The target was UPF0102 protein D778_02032, from Bacteroidota: MAYHNELGEWGEQLATEYLLKKGYEILERNYFYDKAEVDIIAKTPTGDCIACVEVKTRNSDVFGDPHSFVSKGKIKLLVKAMDAYLVENDIPLETRFDIIAIIKNKSTEELTHYENAFYHF

The starting design was an 86-residue minibinder: DELKEIAKVFEENKEKFDELLKKYGAKSKEVGDFSEKFLPKQYEWIEILEKMPIDEENPESEKLHFKTLIAVLDYKRKALRILKNQ

This is the structural model for those sequences.
């Protein structure tokens, strides 16, 4: 329990630092709306859209297909949460839904950023 | 099917909205009038798409479903902002 919380918090921080290095502007972390938590809300480096970033951190070397990282029910909740956030903050930009997958174990530390993860294929 | 029809009609409306916006500008009567007609359709489509089950056995249908829902929500916010600023 405590280790998993620490691993998730570490992963979210790593993802935040990655996004900042890539030129993203971090608008929110751990935004709660209804039954959803959006890990990171960030403005893209081009400034033309707002990314909802879901961070997945694993000890295992296996993630599987990115399409399967987030359940279909959770995707709907994230879409609704992002709409609420943008309306509440009067942000006139379009949305993008990303996944950052992080593998962390004794021999490996890898980060993969899947842009538009719900549409890839 | 219903998903493909919604997506098609939305795309036609989106293209018209973008065309009017480029030609006349956000504060124009033309964009405002179109937004007044567009917005009720967007709310109707959102309700249908949120209740519609995801066809998880058809990846193309699933992708179209989420793509359409996200785009309708994005353009709903645009239309709302247009009307608020009229």
């Amino acid at each position: 329990m405590a280790y998993h919380n620490e691993l998730g918090e570490w992963g979210e921080q790593l993802a935040t630092e990655y996004l900042l290095k890539k030129g993203y502007e971090i608008l929110e972390r751990n935004y709660f709306y209804d039954k959803a938590e959006v890990d990171i809300i960030a403005k893209t480096p081009t400034g033309d859209c707002i990314a909802c970033v879901e961070v997945k951190t694993r000890n295992s070397d296996v993630f599987g297909d990115p399409h399967s990282f987030v359940s279909k029910g959770k995707i709907k909740l994230l879409v609704k949460a992002m709409d609420a956030y943008l309306v509440e903050n009067d942000i006139p930009l379009e949305t993008r839904f990303d996944i950052i997958a992080i593998i962390k174990n004794k021999s490996t530390e890898e980060l993969t950023h899947y842009e538009n993860a719900f549409y890839h294929f | 099917d219903e998903l493909k029809e919604i997506a098609k009609v939305f795309e036609e409306n989106k293209e018209k909205f973008d065309e009017l916006l480029k030609k006349y500008g956000a504060k124009s009567k033309e964009v405002g009038d179109f937004s007044e007609k567009f917005l009720p359709k967007q709310y109707e489509w959102i309700e249908i798409l949120e209740k519609m089950p995801i066809d998880e056995e058809n990846p193309e249908s699933e992708k179209l479903h989420f793509k359409t829902l996200i785009a309708v929500l994005d353009y709903k916010r645009k239309a709302l902002r247009i009307l608020k600023n009229q």

The site comprised a helical stretch of the target from K72 to V87, the loop from D90 to E94, strand residues T95 and F97, and an aromatic loop bearing Y119 and F121. The binder met it mainly with helix 3, placing F66, L69 and I70 on the more hydrophobic surface and K76, R77, K78 and R81 opposite acidic residues. Both chains had a lysine at position 76. All structures and binding outcomes here were computed, and none was tested by experiment. Each trial was compared with the parent, the best design up to that point.

Trial 1, K76R/R77H, gave a poorer predicted binder. Binder R76 preserved the salt bridge to target D83. H77 still lay against target L86 and V87, but lost arginine's salt bridge to D83 and hydrogen bond to the L93 backbone. Histidine is shorter and mostly uncharged, which may explain the decline, although neither mutation was tried alone.

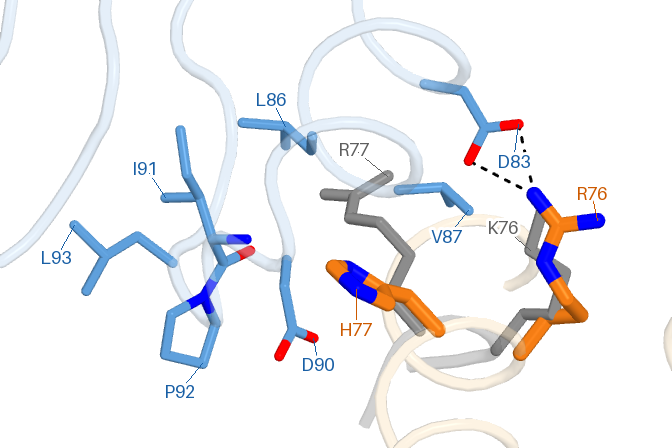
K76R/R77H near target D83, L86, V87 and L93, with old side chains gray, new ones orange and target residues blue. Dashes in these pictures mark polar contacts in a single prediction; the discussion ignores those that don't recur across predictions.

In trial 2, I70M performed about like the parent in silico and was not kept. Methionine covered the same target residues, V79, F97 and Y119, suggesting that this patch accepted either hydrophobic shape.

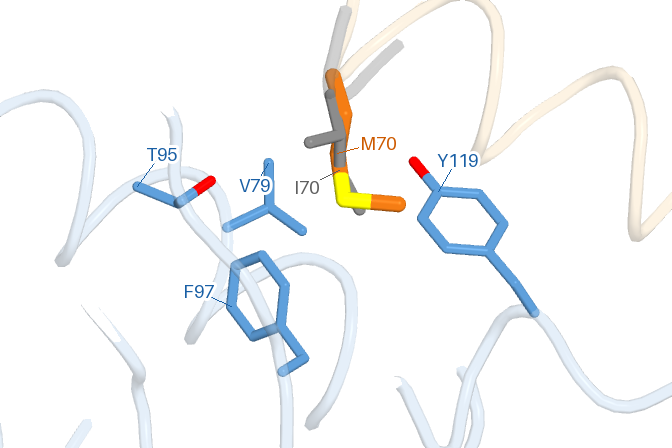
I70M beside target V79, F97 and Y119.

K63H/R77S, in trial 3, was a far poorer predicted binder. In the parent, K63 touched target Y119 and F121, while R77 reached target D83, L86, V87 and L93. The variant could not be placed reliably on the target. Shortening both side chains may have loosened well-separated parts of helix 3 at once.

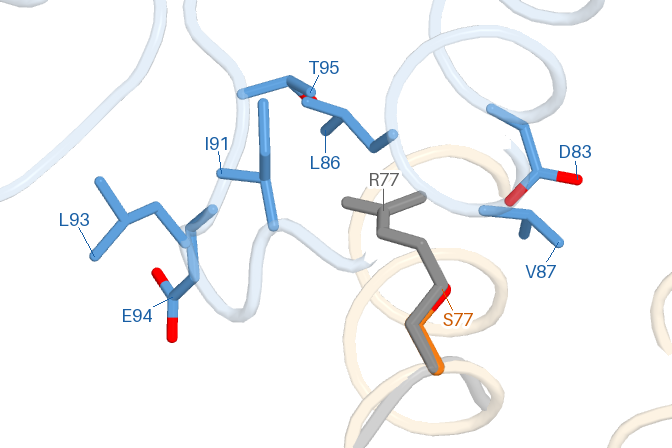
R77S laid onto the parent's pose, near target D83, L86, V87 and L93.

Trial 4 introduced E50M, which outperformed the parent in silico. This helix 2 position kept its backbone hydrogen bond to target K76, and methionine added packing against target K76 and K80. Lysine carries a long hydrocarbon stem beneath its charge, so a flexible nonpolar partner probably made use of surface that glutamate had left uncovered. E50M was carried forward.

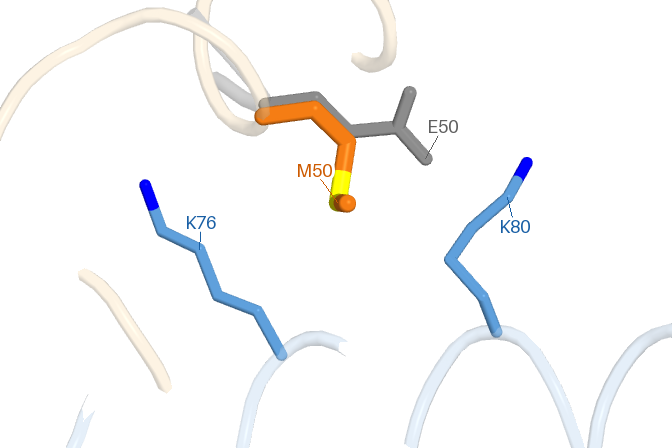
E50M beside target K76 and K80.

With D74N/R81N, trial 5 underperformed in silico. Binder N74 remained against target E94 but lacked aspartate's hydrogen bonds to T95. Binder N81 gave up both the salt bridge to target D90 and the contact with P92, presumably being too short to reach that loop. The costs of the two mutations could not be separated.

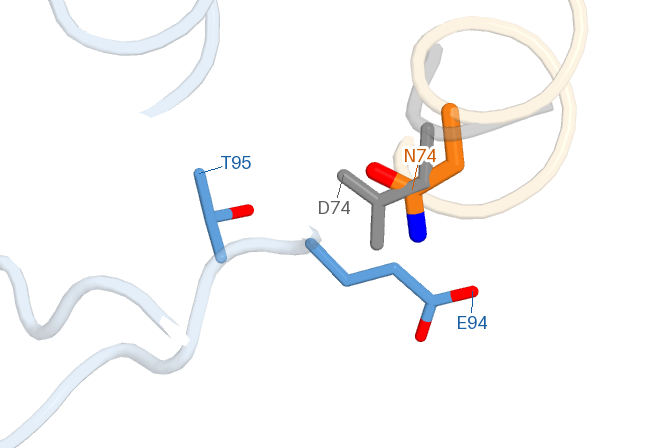
D74N next to target E94 and T95.

Trial 6, K67W, produced a poorer predicted binder. Tryptophan rested on target Y119, as lysine had, and added a hydrogen bond to it. However, binder I70 lost its own contact with Y119, and binder R77 lost its hydrogen bond to the target L93 backbone. The bulky ring may have disturbed more than it contributed.

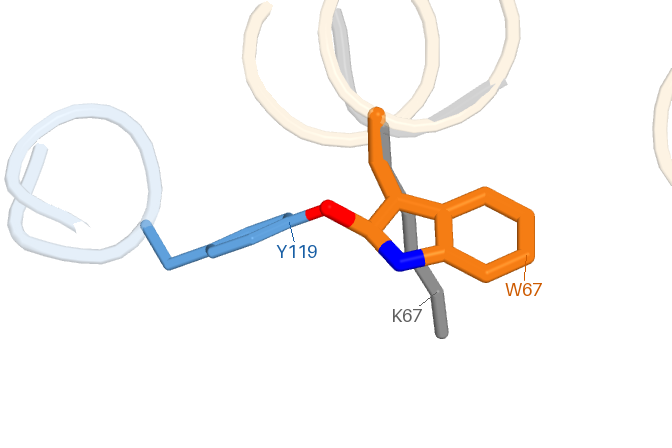
K67W beside target Y119.

D74Y left predicted binding about the same in trial 7 and was not adopted. Tyrosine lay against target L93 and E94 and removed a negative charge close to E94. In exchange, the hydrogen bonds to target T95 disappeared, as did the salt bridge from binder K78 to target E94. Gains and losses plausibly cancelled.

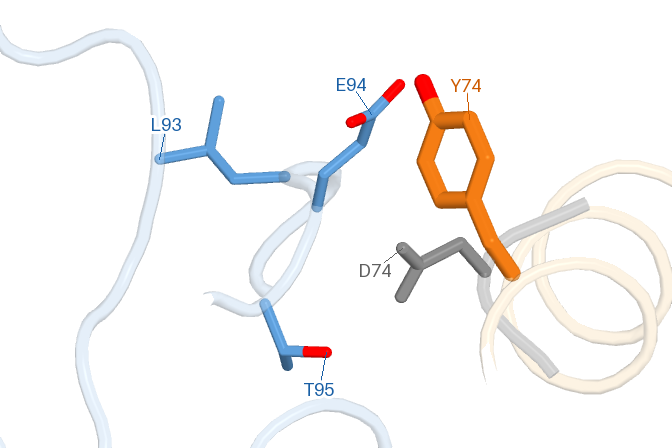
D74Y near target L93, E94 and T95.

Trial 8 brought E62Q/L73Y, a better predicted binder. Where binder L73 had touched only target D83, tyrosine spanned V79 as well. Binder Q62 lost glutamate's salt bridge to target K72 and only grazed that residue. Broader coverage of the target helix by the ring is a reasonable explanation, but neither mutation was isolated. Both joined E50M in the parent.

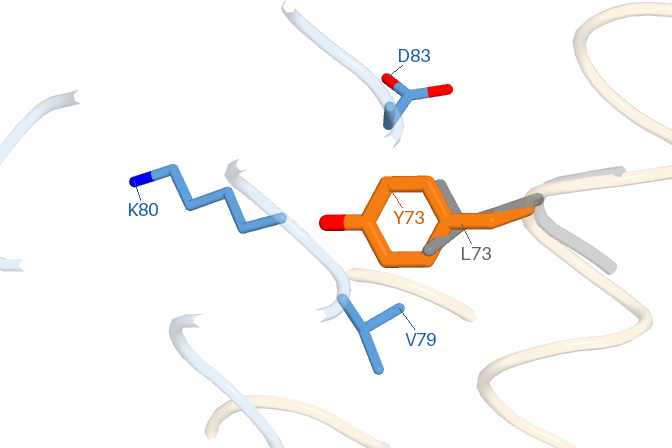
L73Y beside target V79, K80 and D83.

In trial 9, V31I/I54V roughly matched the parent in silico and was set aside. Binder position 31 had no lasting contact with the target in either form. The smaller V54, in a binder loop, stayed on target K72 but let go of target K76, apparently at little cost.

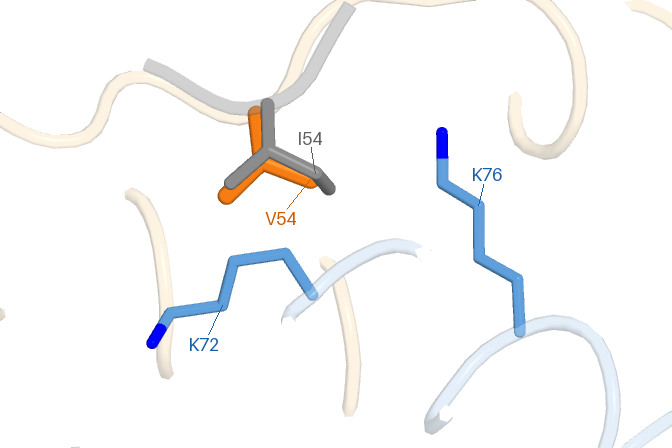
I54V near target K72 and K76.

Trial 10, E47D, made no appreciable difference to predicted binding, and the parent stood. Neither acidic side chain engaged the target from this helix 2 position.

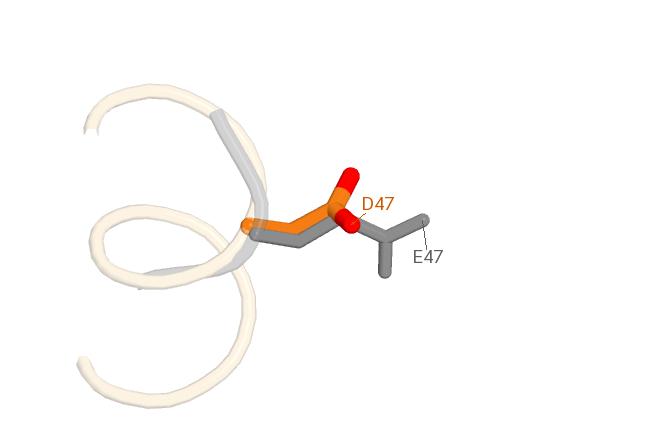
E47D, with no target residue close enough to draw.

I54V by itself, in trial 11, was about level with the parent in silico and was not retained. Again the contact with target K76 went, as did that between binder L69 and target V79, while binder E56 now touched target K72. Isoleucine's extra carbon seemed dispensable.

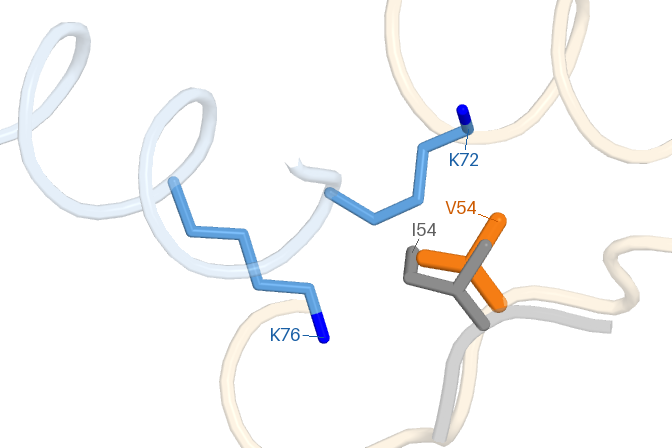
I54V alongside target K72 and K76.

Trial 12 combined D33E/Y43K and gave a comparable predicted binder, leaving the parent unchanged. Neither helix 2 position made a persistent target contact before or after, which probably explains why even exchanging a ring for a charge was tolerated.

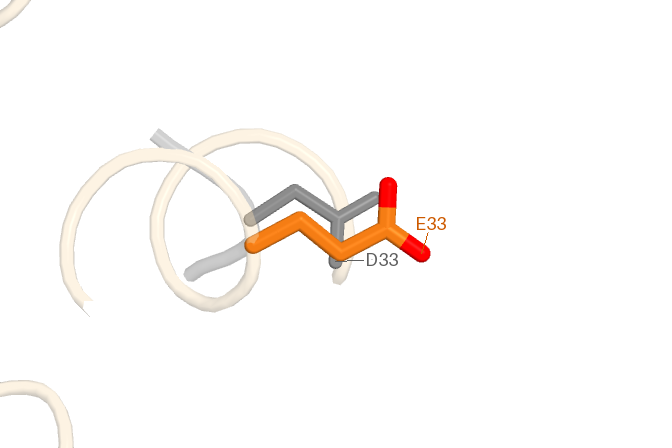
D33E, with no target residue within drawing distance.

Y73A/R81K underperformed in silico in trial 13. Alanine lost the ring's contact with target V79 and scarcely reached D83. Binder K81 retained the salt bridge to target D90 and the packing on P92, but not arginine's hydrogen bond to the D90 backbone. Either loss could have mattered, and new contacts elsewhere, including binder F66 with target F121, did not make up the difference.

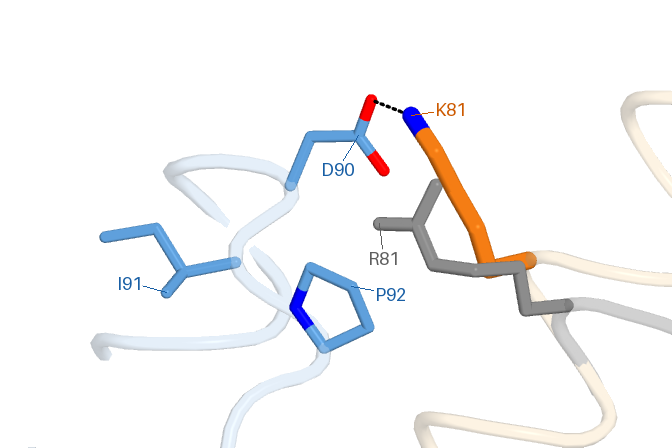
R81K beside target D90, I91 and P92.

Trial 14, F66V/K76L, yielded a far poorer predicted binder. The parent's F66 had rested on target K72 and I75, and its K76 had paired with target D83. No dependable bound arrangement emerged for the variant, so its contacts could not be read. Shrinking the aromatic side chain, removing the charge, or both may have undermined helix 3's fit.

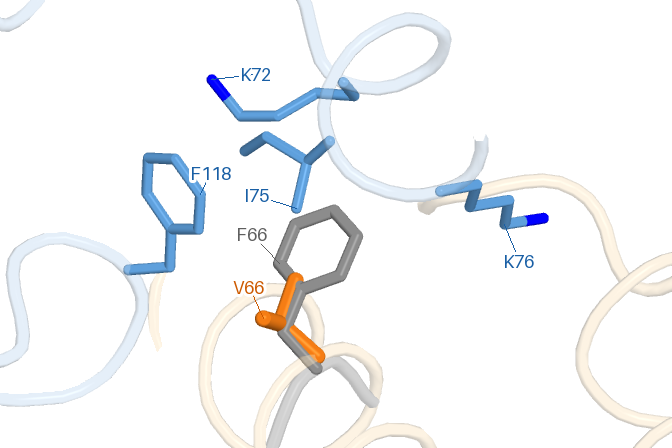
F66V laid onto the parent's pose, near target K72, I75, K76 and F118.

For V9K/H65Q in trial 15, predicted binding was essentially unchanged, and the parent was kept. Binder position 9, in helix 1, did not engage the target, and Q65 merely brushed target K76, as histidine had.

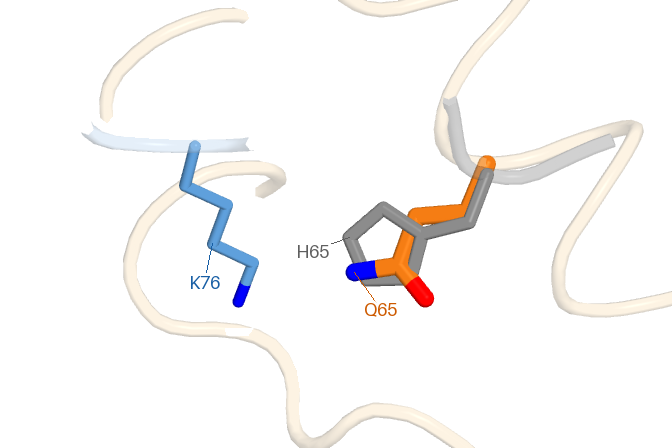
H65Q near target K76.

In trial 16, D74L underperformed by a wide margin in silico. Leucine traded the hydrogen bonds to target T95 for packing against T95, F97 and Y119, and the binder shifted on the target. Binder I70 and Y73 gained contacts, but M50 left target K80, and binder K63 and K67 left target Y119. Since tyrosine had also given up the T95 hydrogen bonds without evident harm, the shift is a likelier explanation than the loss of those bonds alone.

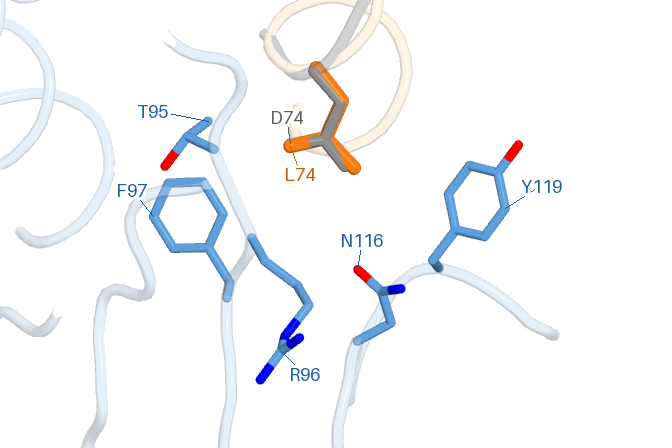
D74L with the old binder laid onto the new pose, near target T95, F97 and Y119.

Trial 17, S61R/H65F, was on a par with the parent in silico and was not taken forward. Binder position 61 remained without a stable target contact. F65 settled against target K76 more fully than histidine had, and the contacts do not explain why this brought no gain.

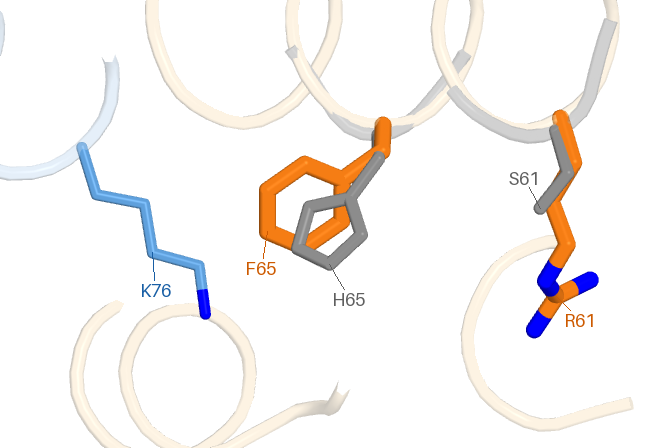
S61R/H65F with target K76.

The best design overall was the one from trial 8, carrying E50M/E62Q/L73Y, and it was a far better predicted binder than the start, with a confidently modelled interface: DELKEIAKVFEENKEKFDELLKKYGAKSKEVGDFSEKFLPKQYEWIEILMKMPIDEENPESQKLHFKTLIAVYDYKRKALRILKNQ

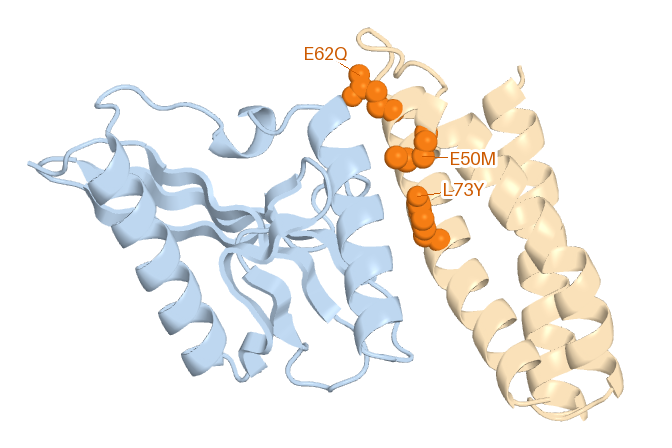
The whole final complex, with the target pale blue, the binder pale orange and side chains that differ from the start as orange spheres.

The predictions favored a binder whose helix 3 combined hydrophobic packing with long, positively charged side chains. Binder F66, L69, I70 and Y73 covered the region of target I75, V79 and F97, with rings at 66 and 73 and either isoleucine or methionine at 70. Binder K76 and R77 paired with target D83, and R81 with target D90, while binder lysines 63 and 67 lay against target Y119. From helix 2, methionine at 50 packed against target K76 and K80, and was the only mutation to improve predicted binding when tried alone.

The predictions disfavored tryptophan at binder position 67 and leucine at 74, where aspartate or tyrosine served about equally. They also argued against shortening R77 or R81, shrinking F66 or Y73, or removing the charge of binder K76, though that evidence came from paired mutations. Changes away from the interface, or at its rim at binder positions 54 and 65, made little predicted difference.